# An antibody Fv against an ACB domain

The target is an ACB (acyl-CoA-binding) domain-containing protein, and the sequence shown may be just one domain of it. Its site is a helical face with an adjoining loop. Every structure and binding outcome described here is a computational prediction, not a measurement.

Target sequence: MSNDFEAAAAEVKTFTKKPTDGELLELYGLYKQATSGENTSSQPWAVQMEARAKWDAWTANKGKSQDAAKAEYVALVNKLKPSYA

Starting Fv: VH: EVQLQESGPSLVKPSQTLSLTCSVTGDSVKDDGYSWIRKFPGNKLEYMGYIDNDDDTYYHPSLKSRISITRDTSKNQHYLQLSSVTTEDTATYYCANDDEPYWGEGTLVTVSA VL: DIVLTQSPATLSVTPGDSVSLSCRASQSLSYNLHWYQQKSHESPRLLIKYLIIRESGIPSRFSGSGSGTDFTLSINSVETEDFGMYFCQQGKTLPFTFGGGTKLEIK

A model of the two together, with the target as the first chain:
């Protein structure tokens, strides 16, 4: 479980092609849920575009346990590998 | 929970000022930003501008000389004023918050002589 | 302003069909492309934000893809409640702009 998650996070850094910005944002959200749990910070304004996008991507995982988020992160990395590894 | 409702006149004459109110109710949205968007005949949507929780505003450049967005936090209301209207300002006007967002039901405003 | 061009203008389909709706931007967008649905006599509803993230309560048959200037909303096995207008919206640069819409209608 945790070894698979850490291995997947390391593998993303070795991709030879860059995933789309949307895919990277989804990975970010799962990573934050997996490592920090539910987002309790204040929502940034939409005009703070990057900060808001990261907040929204993290918060999209509300209700997931950290272990569930780790599993989903691993699954997403495995789904992306054929295209980007 | 959060509900937005636009109100104001449905018919405005050319050269007059269009004035609309957005009334906000609910217990989950506080200190949020609010936008006005309009939908023209033919399904074209235009983002008009916003006001944030510090009363900072943004206006679409094509509207900047004619638009004003304000708020009254004691009434939990936001306002749109659009001066010197023409028939090209005929549209359904929506208010929306920044959150999910929640949109109002919209109000049709017709500009006609 | 960033212009968003949606195609086709109308898609006529039978429930159960799978469809793809196209949105093309006049400039490269990062993740700031969103999809709205508007049914008759309703306000627009956000379906997908940041290219691929479904809003809460949106069925999994809706998905988004794309990058750069070319973006797609896919609906797998269209249901009768899915008919209506679909708009893309860019949130990269003020003023935010919308596409002209695609009407999804019953064949």
């Amino acid at each position: 479980m945790s070894n698979d998650f850490e291995a997947a996070a390391a593998e993303v850094k070795t991709f030879t092609k860059k995933p789309t910005d949307g895919e990277l944002l989804e990975l970010y959200g799962l990573y934050k849920q997996a490592t920090s749990g539910e987002n309790t910070s204040s929502q940034p304004w939409a005009v703070q575009m990057e900060a808001r996008a990261k907040w929204d991507a993290w918060t999209a995982n509300k209700g997931k346990s950290q272990d569930a988020a780790k599993a989903e992160y691993v699954a997403l990395v495995n789904k992306l590998k054929p295209s980007y590894a | 929970e959060v509900q937005l409702q636009e109100s104001g006149p449905s018919l405005v004459k050319p050269s007059q000022t269009l004035s609309l109110t957005c009334s906000v109710t609910g217990d989950s949205v506080k200190d949020d930003g609010y936008s006005w968007i309009r939908k023209f005949p033919g399904n074209k949507l235009e983002y008009m501008g916003y006001i944030d929780n510090d009363d900072d505003t943004y206006y679409h450049p094509s509207l900047k000389s004619r638009i004003s967005i304000t708020r009254d936090t004691s009434k939990n209301q936001h306002y749109l004023q659009l001066s010197s209207v023409t028939t090209e300002d005929t549209a359904t006007y929506y208010c929306a918050n920044d959150d999910e967002p929640y949109w109002g039901e919209g109000t049709l405003v017709t500009v006609s002589a | 302003d960033i212009v968003l061009t949606q195609s086709p203008a109308t898609l006529s389909v039978t429930p159960g069909d799978s469809v793809s709706l196209s949105c093309r931007a006049s400039q490269s967008l990062s993740y700031n492309l969103h999809w709205y649905q508007q049914k008759s006599h309703e306000s627009p509803r956000l379906l997908i934000k940041y290219l691929i993230i479904r809003e809460s309560g949106i069925p999994s048959r809706f998905s988004g893809s794309g990058s750069g200037t070319d973006f797609t909303l896919s609906i797998n096995s269209v249901e009768t409640e899915d008919f209506g207008m679909y708009f893309c919206q860019q949130g990269k640069t003020l003023p935010f702009t919308f596409g002209g819409g695609t009407k999804l209608e019953i064949k």

Binder residues are marked HC (heavy chain) or LC (light chain) and numbered sequentially along each chain; unmarked residues belong to the target. The site takes in helical stretches from Asp21 to Glu26 and from Met49 to Ala60, along with Thr20 and the loop from Gln43 to Val47. Each design is built on and compared with the template, meaning the best design so far, which at first is the starting Fv.

## Asp21 and the Trp45 loop

What is the predicted effect of LC S30K, in CDR-L1, on binding?

Neutral. LC Ser30 hydrogen-bonds to Asp21, whereas lysine rests against that residue without forming a salt bridge. The hydrogen bond appears replaceable, and a nearby positive charge brings no evident gain.

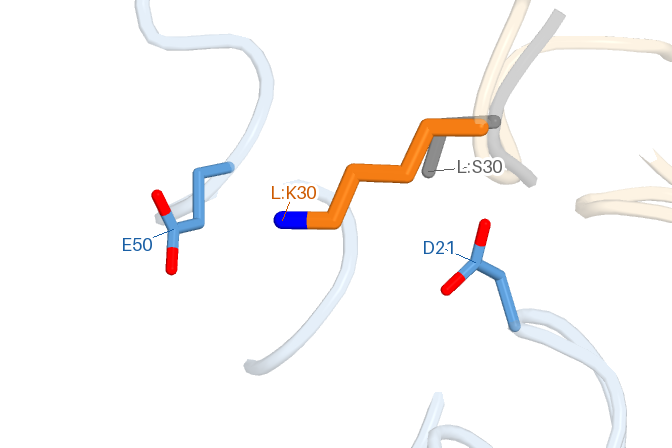
LC S30K beside Asp21 and Glu50, with the old side chain in gray, the new one in orange and target residues in blue. Each close-up shows one of several predicted models, with close polar atoms joined by dashes; the description keeps to bonds found in a majority of the models.

Is the interaction likely to be reinforced by HC D52R and N53F, in CDR-H2, together with LC K92F, in CDR-L3?

No, it is likely undermined. HC Asp52 and HC Asn53 both lie against Trp45, while LC Lys92 grazes Met49. With the substitutions, the Fv has no reliable placement on the target. Bulkier side chains may crowd the tryptophan, but the three changes cannot be judged separately.

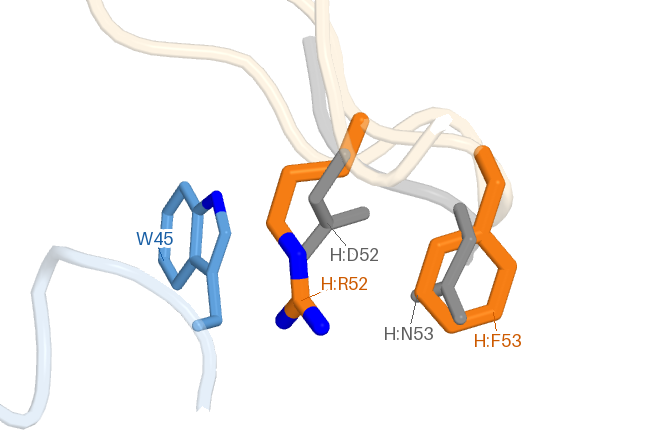
HC D52R and N53F beside Trp45.

Is the HC D32N variant, in CDR-H1, worth pursuing?

Not for binding, which is predicted to stay about the same. HC Asp32 only brushes Trp45, and asparagine makes no consistent contact. The negative charge seems dispensable when a polar side chain of similar shape takes its place.

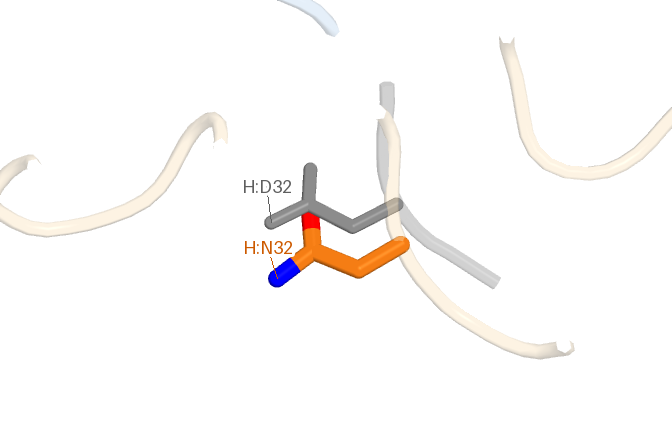
HC D32N, with no target residue near enough to be drawn.

What effect are HC D32F and HC D98Y, the latter in CDR-H3, expected to have?

A negative one. In the template, HC Asp98 sits against Ala46 and hydrogen-bonds to its backbone. It also holds Arg52 through a salt bridge and a hydrogen bond from its own backbone. Tyrosine cannot supply that charge, which may be why the modelled complex becomes uncertain, though the phenylalanine could also be responsible.

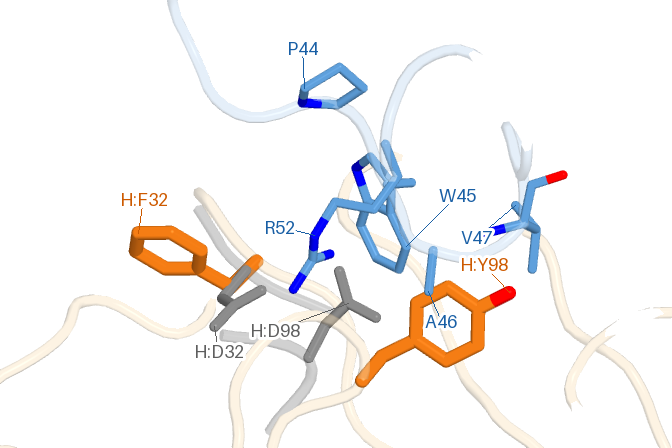
HC D98Y and D32F laid onto the template's pose, with Pro44, Trp45, Ala46, Val47 and Arg52.

## CDR-L2 and the helical face

Is LC Y50V, in CDR-L2, likely to reinforce the interaction?

No, it likely undermines it. LC Tyr50 spreads across Leu25, Ala53 and Asp56, and hydrogen-bonds to Asp56. Valine alone is enough to leave the binding arrangement unresolved, probably because a short, branched side chain cannot cover the surface that the ring does.

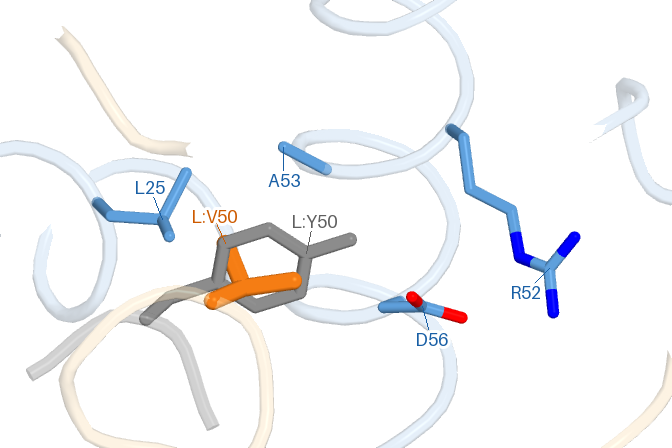
LC Y50V among Leu25, Arg52, Ala53 and Asp56.

Is a design combining HC D32V, LC S30N and LC Y50V worth pursuing?

No, it is predicted to bind worse. It replaces the residues next to Trp45 and Asp21 as well as the ring over Ala53, and no dependable complex emerges. LC Y50V is harmful by itself, so all this shows of the other two is that they do not rescue it.

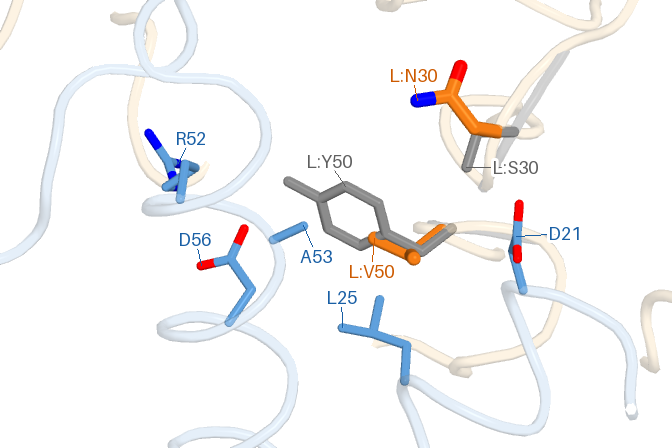
LC Y50V and S30N laid onto the template's pose, with Asp21, Leu25, Arg52, Ala53 and Asp56.

What is the computed effect of HC D52V with LC Y50R?

Negative. The pair alters the HC contact with Trp45 and removes the LC ring from the helices, leaving the docking uncertain. Arginine could in principle pair with Asp56, but it would also bring positive charge near Arg52 and may cover Leu25 and Ala53 poorly. The valine's share is unknown.

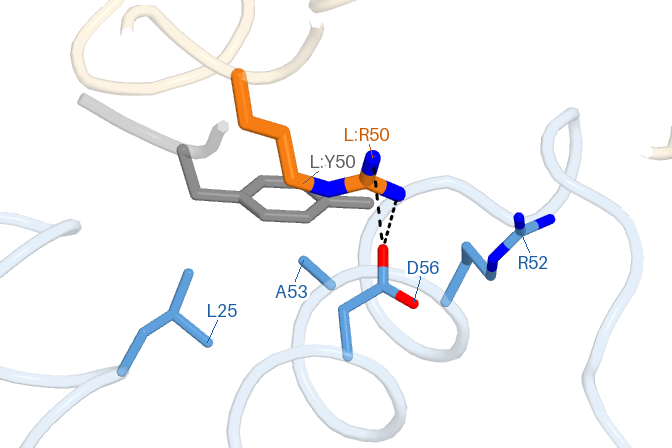
LC Y50R among Leu25, Arg52, Ala53 and Asp56.

## The CDR3 loops and their neighbours

Are HC D98Q and the CDR-L3 substitutions LC G91S and T93L likely to strengthen the interaction?

No, they likely weaken it. LC Gly91 and LC Thr93 only skim Met49, whereas HC Asp98 ties together Ala46 and Arg52. The variant finds no convincing fit. Glutamine can hydrogen-bond but cannot make the salt bridge, a plausible cause that this design does not isolate.

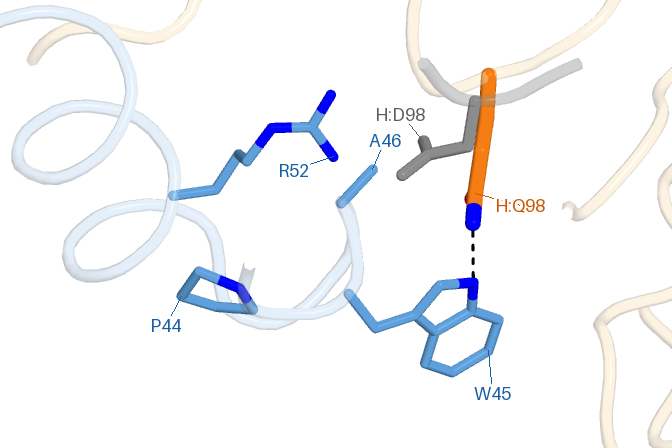
HC D98Q with Pro44, Trp45, Ala46 and Arg52.

Is HC I51W, in CDR-H2, worth pursuing together with HC D99V, in CDR-H3?

No, the pair is expected to bind worse. HC Ile51 has marginal contact with Trp45, and HC Asp99 hydrogen-bonds to Arg52 through its backbone. The variant cannot be placed with confidence. Valine retains the backbone groups, so the cause may be indirect, such as either new side chain disturbing its loop.

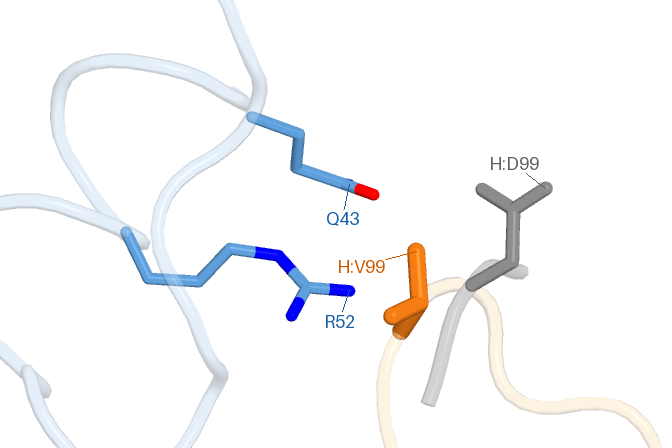
HC D99V with Gln43 and Arg52.

What is the modelled effect of HC D32I alone?

Negative. Although HC Asp32 hardly reaches Trp45, isoleucine leaves the Fv without a well-defined position, and contacts do not explain why. Since asparagine is tolerated, CDR-H1 may need a small polar residue here to keep its shape.

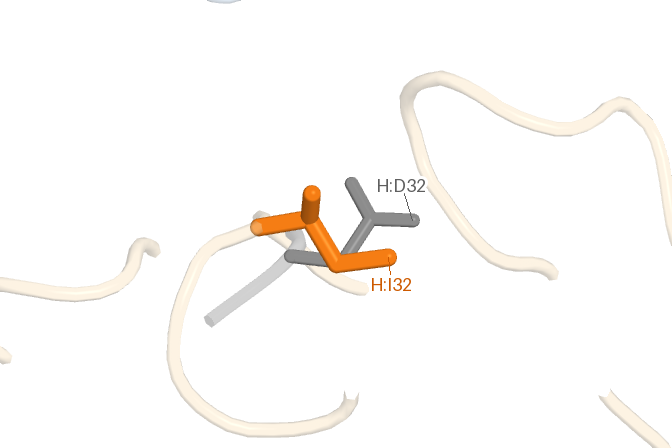
HC D32I, with no target residue near enough to be drawn.

Is binding likely to be reinforced by HC D32H with HC D98P?

No, it is likely undermined. Proline removes the carboxylate from the position that grips Ala46 and Arg52, and it constrains the CDR-H3 backbone. No trustworthy arrangement results. As in the other HC Asp98 variants, a companion substitution may share the blame.

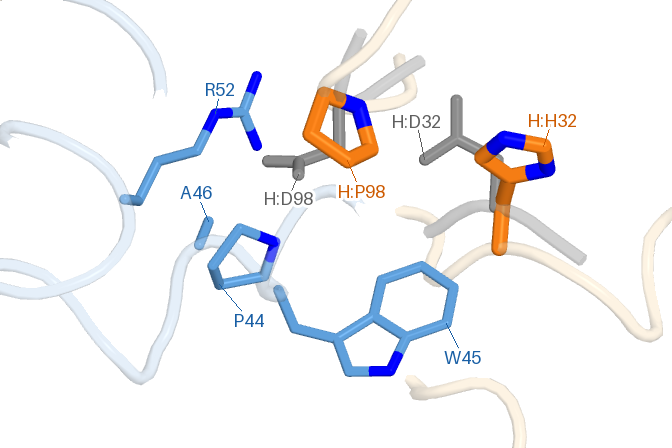
HC D98P and D32H with Pro44, Trp45, Ala46 and Arg52.

Is the LC G91D variant worth pursuing?

No, its predicted binding is worse. LC Gly91 makes only glancing contact with Met49, yet aspartate unsettles the whole modelled complex. One possible reason is that a charge is costly in this part of CDR-L3, which typically lies close to where the two chains meet.

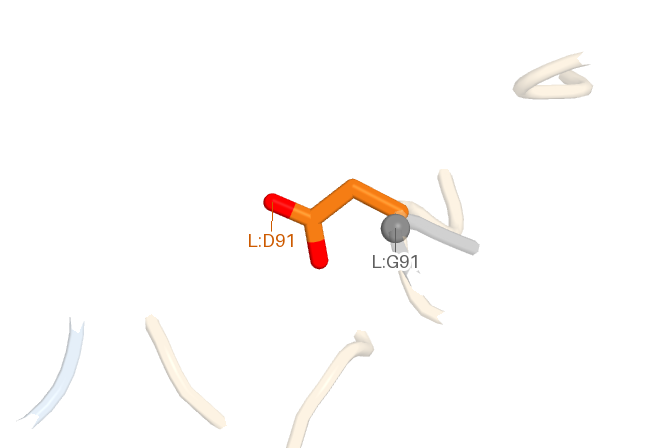
LC G91D, with no target residue near enough to be drawn.

## CDR-H1 and the light-chain loops

What is the predicted effect of combining HC G33L, in CDR-H1, with LC S30L and G91V?

Positive, and this design becomes the template. Where HC Gly33 scarcely meets Trp45, leucine lies against both Trp45 and Val47. LC Leu30 touches Asp21 without the serine's hydrogen bond, and LC Val91 remains at the fringe of Met49.

Elsewhere, LC Lys49 gains a salt bridge to Asp56, which LC Ile53 now also touches. LC Tyr50 gains contact with Arg52 while losing Leu25 and its hydrogen bond to Asp56. Covering the hydrophobic loop is an appealing explanation, but no one substitution can take the credit.

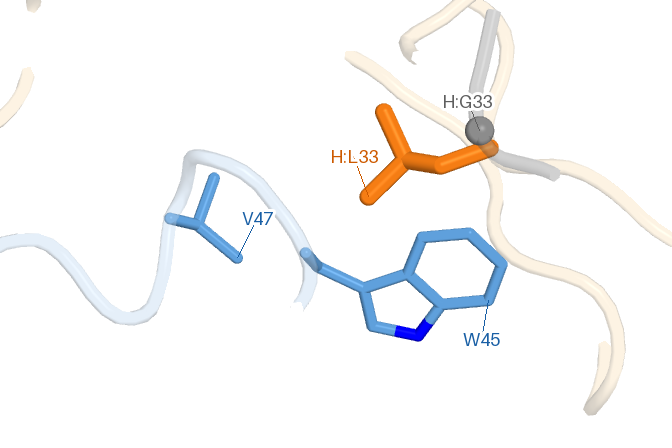
HC G33L beside Trp45 and Val47.

Is the interaction likely to be reinforced by HC D99Y with LC Y50F?

No, it is likely left as is, so neither is kept. LC Phe50 covers Arg52, Ala53 and Asp56 just as tyrosine does. HC Tyr99 exchanges the backbone hydrogen bond to Arg52 for contact with Gln43, and HC Asn53 returns to Trp45. Unless the two changes offset each other, the ring at LC position 50 matters more than its hydroxyl.

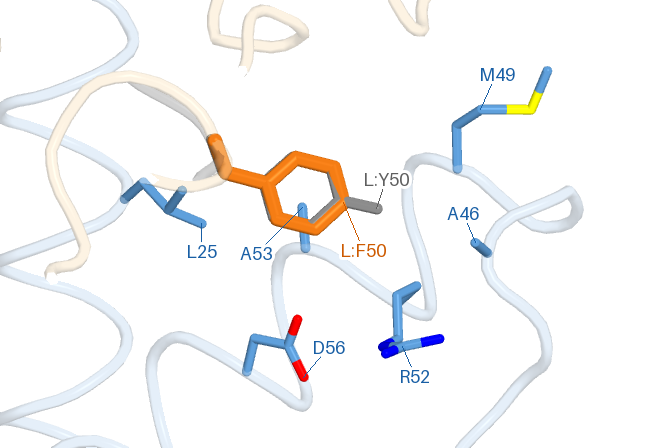
LC Y50F with Leu25, Ala46, Met49, Arg52, Ala53 and Asp56.

Is the LC N32G variant, in CDR-L1, worth pursuing?

Yes, it is predicted to bind far better, and it becomes the template. Asparagine and glycine alike only graze Met49, so the differences lie elsewhere. LC Leu30 moves from Asp21 to Met49 and Glu50, HC Asn53 regains Trp45, and LC Phe96 lets go of Met49. Removing the side chain may give CDR-L1 the room or flexibility to settle against the helix.

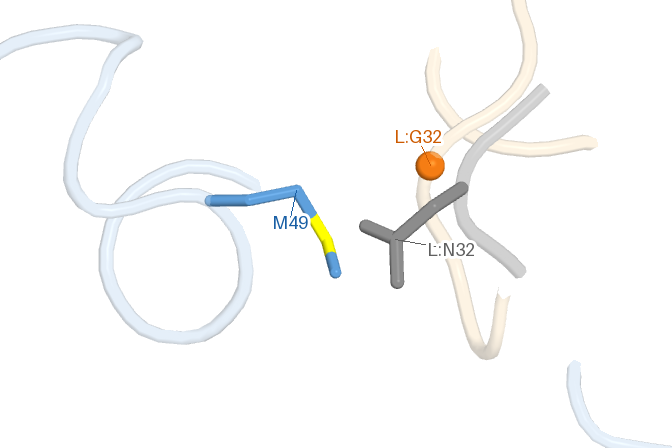
LC N32G beside Met49.

## Around Gly22, Glu50 and Val47

What effect is LC I52T, in CDR-L2, expected to have on binding?

A negative one. LC Ile52 lies over Gly22 and Glu26, whereas threonine only just reaches Gly22. LC Leu51 also loses Gly22, and framework LC Ser67 loses a hydrogen bond to Asp21, although LC Tyr31 picks up Met49. Glycine leaves the helix surface open, and the larger, nonpolar isoleucine probably fills that space better.

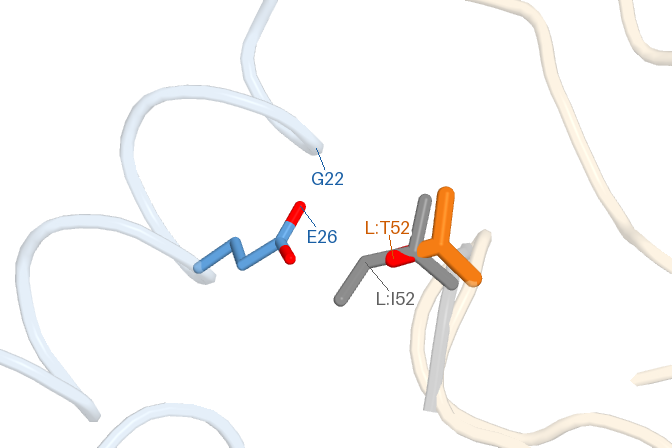
LC I52T beside Gly22 and Glu26.

Is LC Y31R, in CDR-L1, likely to reinforce the interaction?

No, it is likely to undermine it severely. LC Tyr31 rests on Asp21, Leu25, Glu50 and Ala53. Arginine still touches the last three, forms salt bridges with Asp21 and Glu50, and hydrogen-bonds to the Asp21 backbone. LC Tyr50 gains Met49 as well.

However, LC Leu30 loses Met49 and Glu50, and LC Ser67 loses its hydrogen bond to the Asp21 backbone. Salt bridges must pay for the water they displace, and these apparently cannot make up for the ring's fit and the disrupted neighbours.

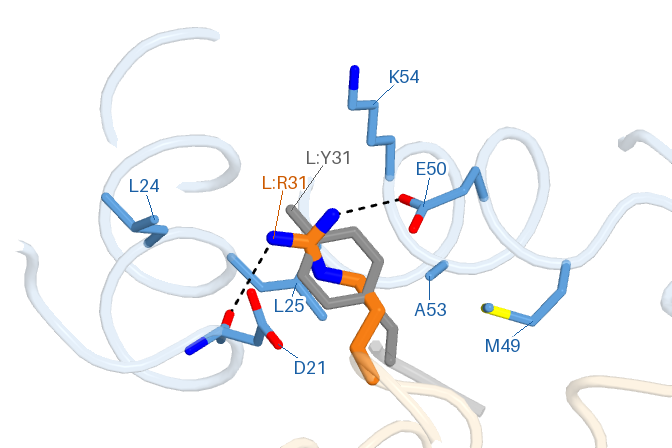
LC Y31R among Asp21, Leu24, Leu25, Met49, Glu50, Ala53 and Lys54.

Is HC L33F worth pursuing together with LC F96Y, in CDR-L3?

Yes, the pair is predicted to bind better, and both are kept. In this template HC Leu33 contacts only Trp45, while phenylalanine spans Trp45 and Val47. LC Phe96 lies against Val47, but tyrosine just brushes it and Ala46. LC Ile52 adds Leu25, and framework LC Gly66 forms a backbone-to-backbone hydrogen bond with Gly22. The larger HC ring may suit the hydrophobic loop, though the two substitutions are not tested apart.

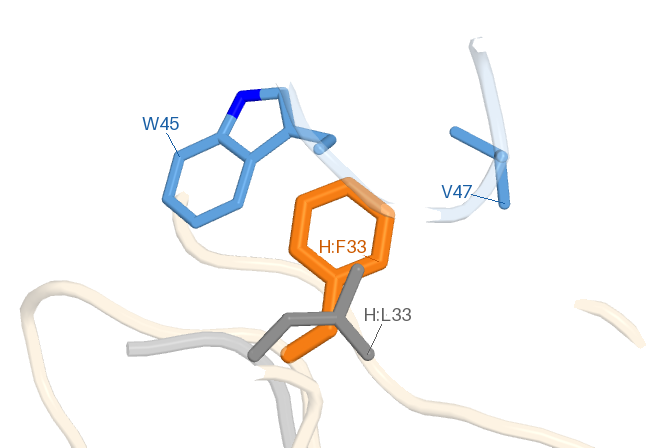
HC L33F beside Trp45 and Val47.

## The whole interface

The best design overall is this last one, which differs from the start by HC G33F and LC S30L, N32G, G91V and F96Y. It is predicted to bind far better than the starting Fv, and its interface is modelled with confidence.

Final Fv: VH: EVQLQESGPSLVKPSQTLSLTCSVTGDSVKDDFYSWIRKFPGNKLEYMGYIDNDDDTYYHPSLKSRISITRDTSKNQHYLQLSSVTTEDTATYYCANDDEPYWGEGTLVTVSA VL: DIVLTQSPATLSVTPGDSVSLSCRASQSLLYGLHWYQQKSHESPRLLIKYLIIRESGIPSRFSGSGSGTDFTLSINSVETEDFGMYFCQQVKTLPYTFGGGTKLEIK

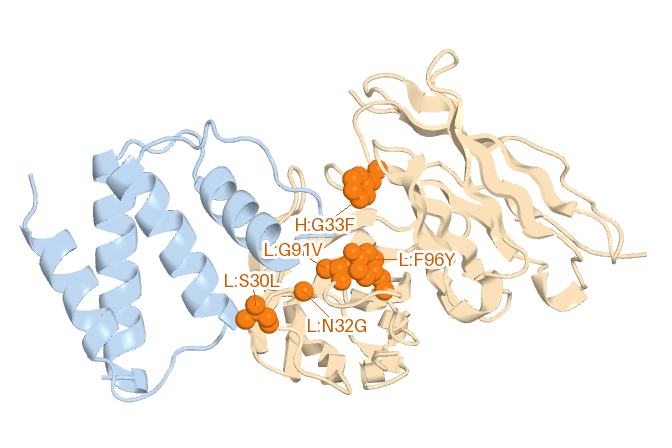
The final complex, with the target in pale blue, the binder in pale orange and side chains that differ from the start as orange spheres.

What does this target want from a binder?

At Trp45 and Val47, the predictions favor hydrophobic cover, supplied by HC Phe33 and HC Tyr50, with HC Asn53 alongside. They favor keeping HC Asp98 against Ala46 and Arg52, although it is only ever replaced in combination with other changes.

Across the helices, they favor aromatic rings at LC positions 31 and 50 and a sizeable nonpolar side chain at LC position 52, over Gly22, Leu25 and Glu26. Glycine at LC position 32 gives the clearest single gain, possibly by letting LC Leu30 reach Glu50. The framework completes the interface, with LC Lys49 pairing with Asp56 and LC residues 66 to 68 hydrogen-bonding to Asp21 and Gly22.

The predictions argue against arginine at LC position 31, despite its acidic neighbours, and against valine at LC position 50 or threonine at LC position 52. Even positions that hardly touch the target call for care: isoleucine at HC position 32 and aspartate at LC position 91 each weaken predicted binding on their own.